# Fitting a minibinder to a methyltransferase, trial by trial

The target is methylated-DNA--protein-cysteine methyltransferase.

Target sequence: MYTDYIESPLGLVEFKASDKGITQLIFCGTQSIKTANNPITDLCKQQLIEYFSGKRKQFDVPLDPKGTDFQKLVWKHLSHIPFGKTLSYLDIAKLVNRPKGSQAVGGANGRNPISIIVPCHRVVGSNGALTGYAGGIERKLWLLAHEGIAIKHSKEVDALDLNNVINTRQAKTQFLK

Starting minibinder: MDQIEMVQKLMKLAREKGVNPEETGFRLAKILVHYFRKGDKEALERLYKALMKAKSFEEAMKIMREYEKEMAQ

Co-folded model of the target and the binder:
């Protein structure tokens, strides 16, 4: 298991790799693990630098996320959401052939082990509402803004509405310190 | 109100001024979440209206600093 760090506009990022690919990427407060890099972590670091500077819109570093078959299926479909675009939880539920499974998709989305590169921040509510984000809603706001997302939904709803995020139980939990 | 639009506008103004747009944008995102957690919808609406009317980076930063001052109290 290899581990490395990068400073970012959103704070310190910790990422881990197996011999096969990146297994984890999280926002952290401080470095808690001694670095042990390999070619995969070196590539990941370079691509993150390029992403945060606005020069990279797609990642091609190898990935090795651990999870259930359902979680991995959800994360695979997340990875196909282009930079600057969003899908709803319902859209993803339909793509994984579980059209009534938006809540289960939300759970899998929230358990995404590889932030940014597996773009769970690109999944929003059907009315453009921000639901929760493991890295905190302020980081989700920033990531969406960074990617140039203009979220279009019904003509009667604003593109992105933080108030809708407050009205969900998941989002309220994340907002409470 | 579109919180993404606010962050995007500030980042654009910062970029045009040659100031780090990424860090500046995250500074605003934290302000938005602070007032959101406080439940202060009126402060968020005032911030939105003022920021979207700002014509320069300096004007936008003056607005932001006023809200940051209140946060520190």
């Amino acid at each position: 298991m290899y581990t490395d760090y990068i400073e970012s506009p959103l704070g310190l990022v910790e990422f881990k790799a197996s011999d096969k690919g990146i297994t984890q990427l999280i926002f952290c407060g401080t470095q808690s693990i001694k670095t042990a890099n390999n070619p995969i972590t070196d590539l990941c670091k370079q691509q993150l630098i390029e992403y945060f500077s606005g020069k990279r819109k797609q990642f091609d570093v190898p990935l090795d996320p651990k999870g259930t078959d359902f979680q991995k299926l959800v994360w695979k479909h997340l990875s196909h959401i282009p930079f600057g675009k969003t899908l709803s939880y319902l859209d993803i539920a339909k793509l994984v052939n579980r059209p009534k499974g938006s809540q289960a998709v939300g759970g899998a989305n929230g358990r995404n082990p590889i932030s940014i590169i597996v773009p769970c921040h690109r999944v929003v509510g059907s009315n453009g509402a921000l639901t929760g984000y493991a890295g905190g809603i302020e980081r989700k706001l920033w990531l969406l803004a960074h990617e140039g997302i203009a979220i279009k939904h019904s003509k009667e709803v604003d593109a992105l509405d933080l108030n809708n995020v407050i009205n969900t139980r998941q989002a309220k939990t994340q907002f409470l310190k | 109100m579109d919180q993404i639009e606010m962050v995007q506008k500030l980042m654009k103004l910062a970029r045009e001024k040659g100031v780090n747009p990424e860090e500046t944008g995250f500074r605003l995102a934290k302000i938005l979440v602070h007032y959101f957690r406080k439940g202060d919808k009126e402060a968020l609406e005032r911030l939105y209206k003022a920021l979207m009317k700002a014509k320069s980076f300096e004007e936008a930063m003056k607005i932001m600093r006023e809200y940051e001052k209140e946060m520190a109290q």

All structures and binding effects described here come from computation rather than measurement.

Trial 1. For this binder, Ile4→Met is predicted to hinder binding. Ile4, in the binder's first helix, rests against the target's Leu141, Leu144 and Ala145. Methionine keeps those neighbors and also reaches the target's Ile149 and Ile151. The extra reach does not pay, perhaps because a flexible chain costs more to hold in place than branched isoleucine.

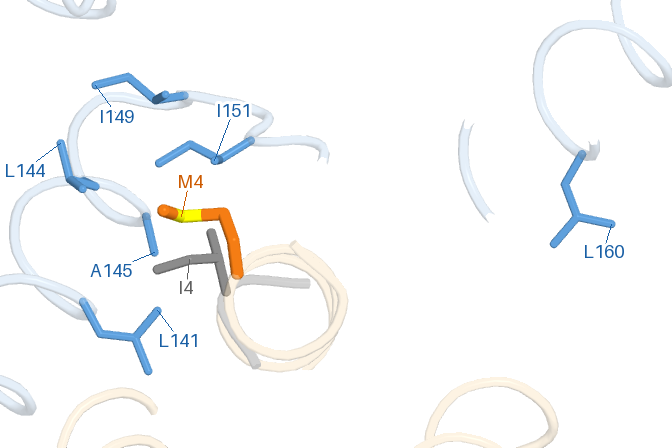
Ile4→Met near target Leu141, Leu144, Ala145, Ile149 and Ile151, with the old side chain gray, the new one orange and target residues blue. Each close-up shows one of several predicted models, with close polar atoms joined by dashes; some don't hold up in repeat predictions, and the text doesn't count them.

Trial 2. The expected effect of Glu22→Thr on affinity is detrimental. Glu22, in the binder's second helix, lies against the target's Pro9 and Trp142, and its backbone forms a hydrogen bond to that tryptophan. Threonine preserves all of this, although the pose shifts, so the contacts do not explain the loss.

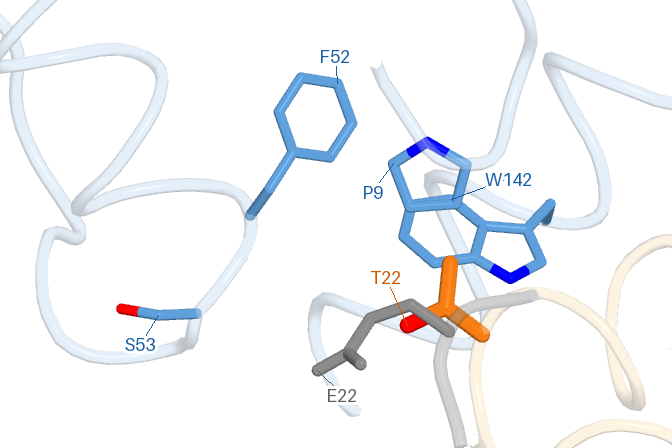
Glu22→Thr with target Pro9, Phe52, Ser53 and Trp142.

Trial 3. With Met1→Lys in place, the binder is predicted to bind the target worse. Met1 sits in a loop at the binder's tip and only grazes the target's Leu160. The lysine variant cannot be placed reliably. Its charge may be less welcome beside a leucine, but so faint a contact is thin evidence.

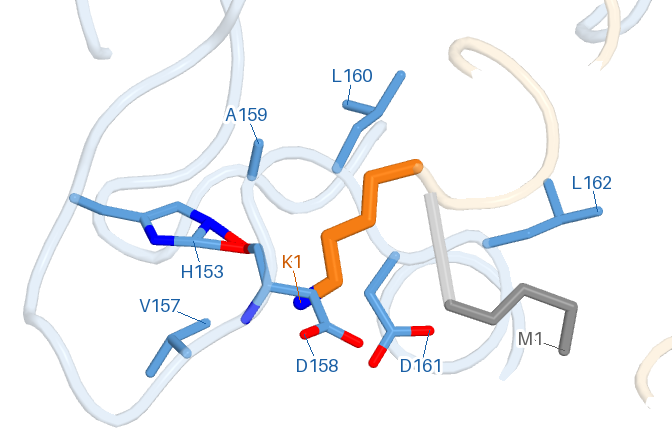
Met1→Lys laid onto the earlier pose, near target Asp158, Leu160 and Asp161.

Trial 4. The bottom line on Val7→Gln is much poorer predicted binding. Val7, in the first helix, meets the target's Ala145, and the glutamine variant has no dependable pose. A small hydrophobic contact probably leaves little room for a longer side chain, and offers its amide no hydrogen bonds to replace those made with water.

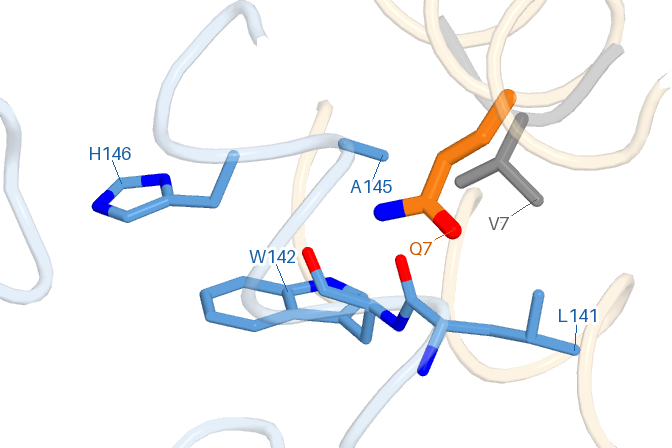
Val7→Gln laid onto the earlier pose, near target Leu141, Trp142, Ala145 and His146.

Trial 5. The computed affinity of the Met11→Lys variant comes out far behind the best design so far. Met11, a helical turn beyond Val7, lies against the target's Trp142, and with lysine the binder's placement becomes uncertain. Methionine molds well to aromatic rings, whereas lysine brings a charge that may be costly to bury here.

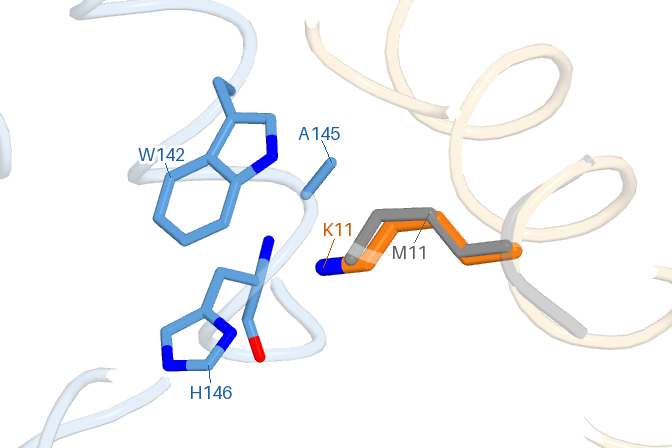
Met11→Lys laid onto the earlier pose, near target Trp142, Ala145 and His146.

Trial 6. Given Glu22→Leu, the binder is expected to bind about as before. Leucine touches the target's Pro9 and Trp142 and retains the backbone hydrogen bond. Position 22 therefore seems not to need a charge. Threonine's earlier trouble might instead come from branching next to the backbone, which suits helices poorly. Glutamate stays.

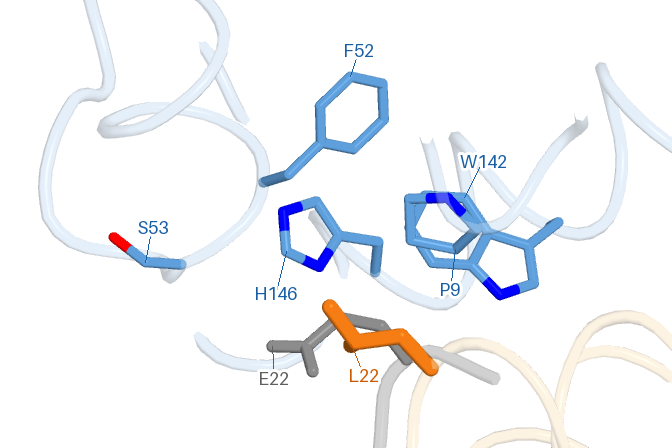
Glu22→Leu with target Pro9, Phe52 and Trp142.

Trial 7. For this binder, Met11→Val + Glu22→Leu + Lys30→Arg is predicted to hinder binding severely. Beforehand, Met11 and Glu22 both touch the target's Trp142, while Lys30 in the second helix brushes the target's Glu138. Afterward, no reliable pose emerges. Leu22 is tolerated alone, so suspicion falls on the shorter Val11 or on Arg30, but their effects cannot be separated.

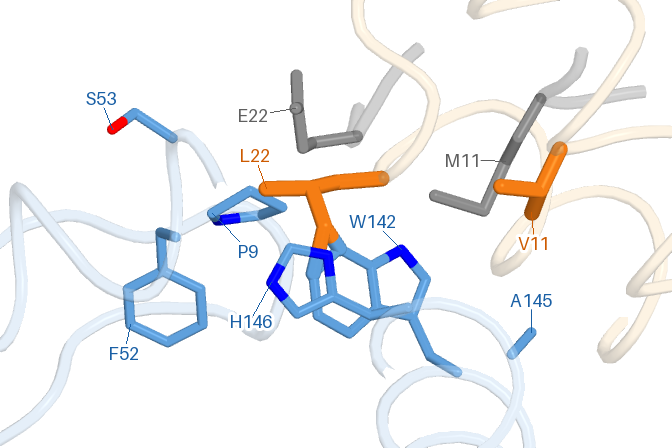
Met11→Val and Glu22→Leu with target Pro9, Trp142 and Ala145.

Trial 8. The predicted effect of Asp2→Leu on affinity is strongly beneficial. Position 2 opens the first helix, and neither side chain holds a steady contact with the target, so direct contacts do not explain the gain. The pose does shift, and removing a charge may change how this end of the binder settles. This variant becomes the best design so far.

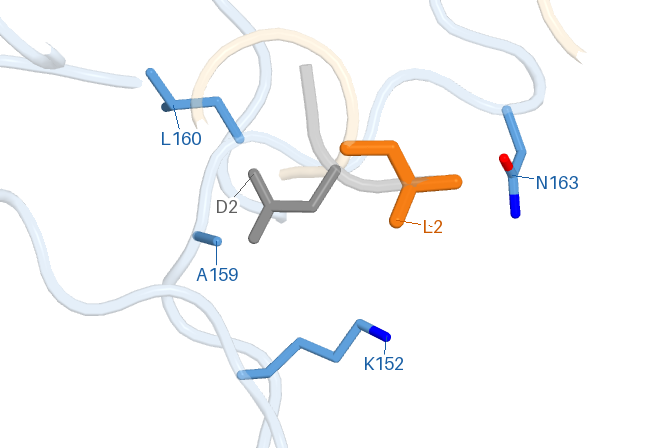
Asp2→Leu with target Lys152, Ala159, Leu160 and Asn163.

Trial 9. With Met1→Tyr + Met11→Gln + Lys30→Arg added to the Leu2 design, the binder is expected to bind far worse. Before the change, Met1 skims the target's Ile151, Met11 meets its Trp142 and Lys30 leans on its Glu138. The variant cannot be positioned with confidence. Losing Met11 again accompanies a large drop, though either of the other substitutions could contribute.

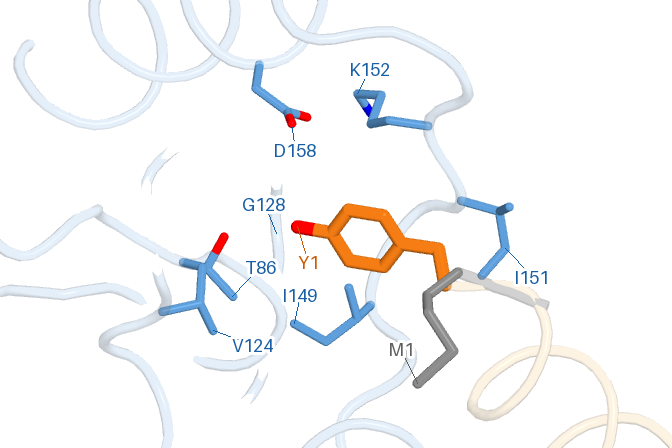
Met1→Tyr with target Gly128, Ile149 and Ile151.

Trial 10. The bottom line on Arg15→Lys is that predicted binding is essentially unaffected. Both side chains are positive, and neither keeps in touch with the target from this first-helix site. As the pose shifts, the target's Leu162 trades the binder's Phe36 for its Leu2 and Glu45, with no apparent net benefit. Arg15 stays.

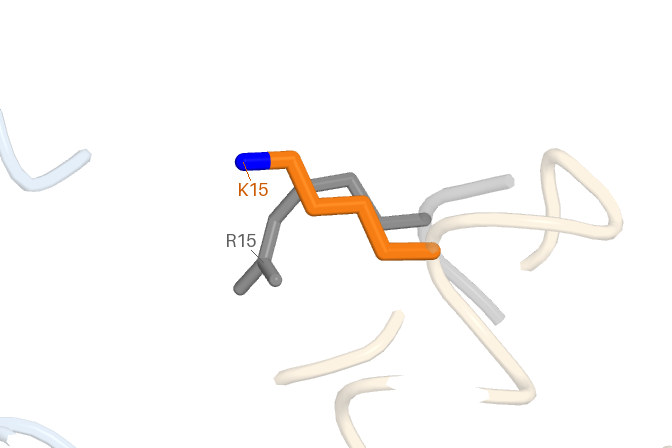
Arg15→Lys, with no target residue close enough to draw.

Trial 11. The computed affinity of the Val33→Ala variant comes out ahead of the best design so far. Val33, in the second helix, touches the target's Ile137 and Glu138, while alanine keeps only Glu138. The pose shifts: the binder's Met1 gains the target's Gly128, and its Ile4, Val7 and Ala29 lose the target's Leu141. Despite those losses, a smaller side chain may let the helix sit more comfortably. Ala33 is carried forward with Leu2.

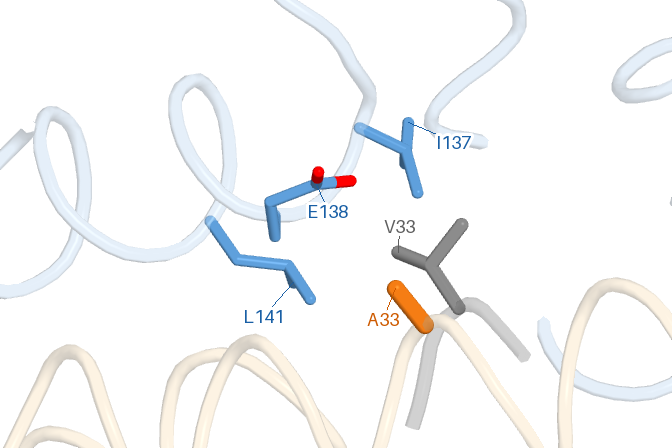
Val33→Ala with target Ile137, Glu138 and Leu141.

Trial 12. Given Leu2→Asp, the binder is predicted to bind less readily. In the current pose, Leu2 rests against the target's Asp158. Restoring aspartate removes that contact, and the binder's Met1 loses the target's Gly128 and Ile151. Repulsion between the aspartates is a possible cause. The result agrees with trial 8, and Leu2 stays.

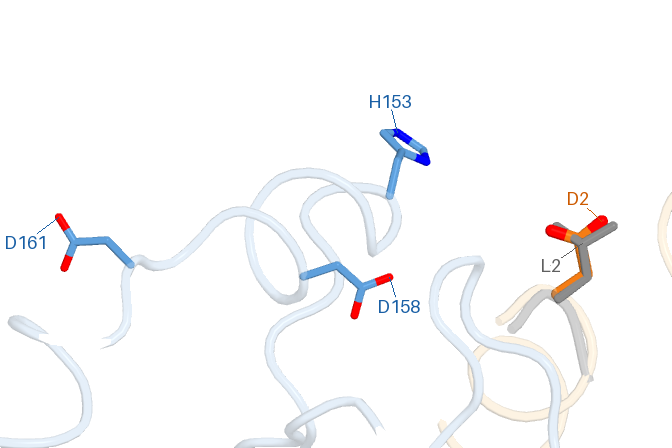
Leu2→Asp with target His153, Asp158 and Asp161.

Trial 13. For this binder, Gln3→Leu is predicted to be roughly neutral. Either side chain reaches from the first helix to the target's Leu141. Elsewhere, the binder's Lys41 picks up the target's Ile166, while its Met1 lets go of the target's Gly128. Glutamine's carbon chain may already supply the packing this site needs, and Gln3 is kept.

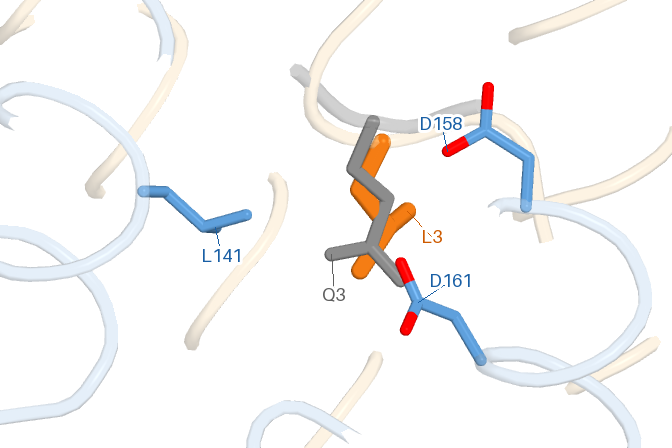
Gln3→Leu with target Leu141, Asp158 and Asp161.

Trial 14. The expected effect of Glu22→Asp + Phe36→Tyr + Arg37→Glu on affinity is beneficial. All three lie in the second helix. Asp22 keeps the target's Pro9 and Trp142, backbone hydrogen bond included. Phe36 only grazes the target's Leu130, Asp161 and Val165, whereas Tyr36 settles against its Ile137, as the binder's Ala33 now does too. Arg37's salt bridge with the target's Glu138 gives way to two nearby negative charges, normally a penalty. Better packing may outweigh that cost, but no single substitution can take the credit. All three are carried forward.

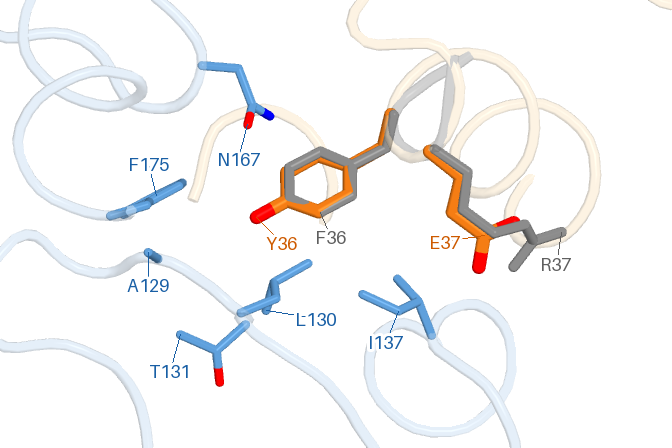
Phe36→Tyr and Arg37→Glu, with the old binder laid onto the new pose, near target Leu130, Thr131 and Ile137.

Trial 15. With Ala33→Phe in place, the binder is predicted to bind far worse. Phenylalanine touches the target's Ile137 and Glu138, as alanine does, but the pose shifts. The binder's Leu32 loses the target's Leu141, and its Glu37 moves away from Glu138. The ring plausibly props the helix off the surface, which fits alanine also outperforming valine here. Ala33 stays.

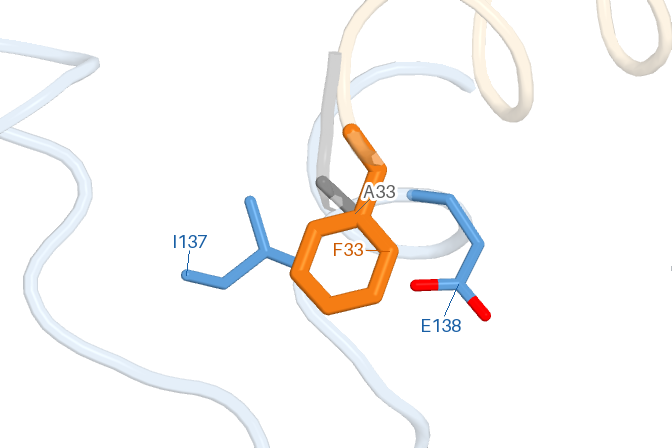
Ala33→Phe with target Ile137 and Glu138.

The best design overall comes from trial 14 and carries Asp2→Leu + Glu22→Asp + Val33→Ala + Phe36→Tyr + Arg37→Glu. It is predicted to bind far better than the starting design, and its interface is modelled with confidence.

Final sequence: MLQIEMVQKLMKLAREKGVNPDETGFRLAKILAHYYEKGDKEALERLYKALMKAKSFEEAMKIMREYEKEMAQ

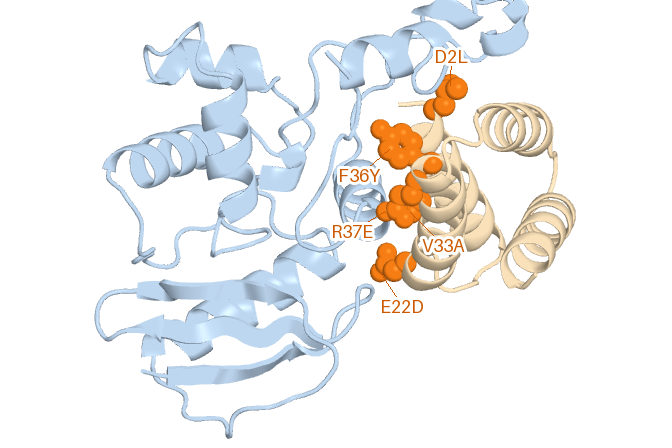
The final complex, with the target pale blue, the binder pale orange and side chains that differ from the start as orange spheres.

So what does this target want from a binder? The predictions favor two helices packed along the target helix spanning Ile137 to Ala145. On the binder's first helix, they favor uncharged, hydrophobic side chains: Ile4 against the target's Leu144 and Ala145, Val7 against its Ala145, and Met11 against its Trp142. The binder's Gln8, never varied, adds a hydrogen bond to the backbone of the target's Ile149. Binder position 2 prefers leucine to aspartate, even without a consistent contact.

On the second helix, Phe26, also never varied, spans the target's Leu10, Glu138, Arg139 and Trp142. Binder position 22 bonds to that tryptophan through its backbone and accepts glutamate, leucine or, in the final combination, aspartate. Position 33 does best small, facing the target's Ile137 and Glu138. The binder's Tyr36 and Glu37 are supported only as a package with Asp22.

The predictions argue against binder substitutions that put lysine at 1 or 11, methionine at 4, glutamine at 7, threonine at 22 or bulk at 33. Fit appears to matter more to this target than extra contacts.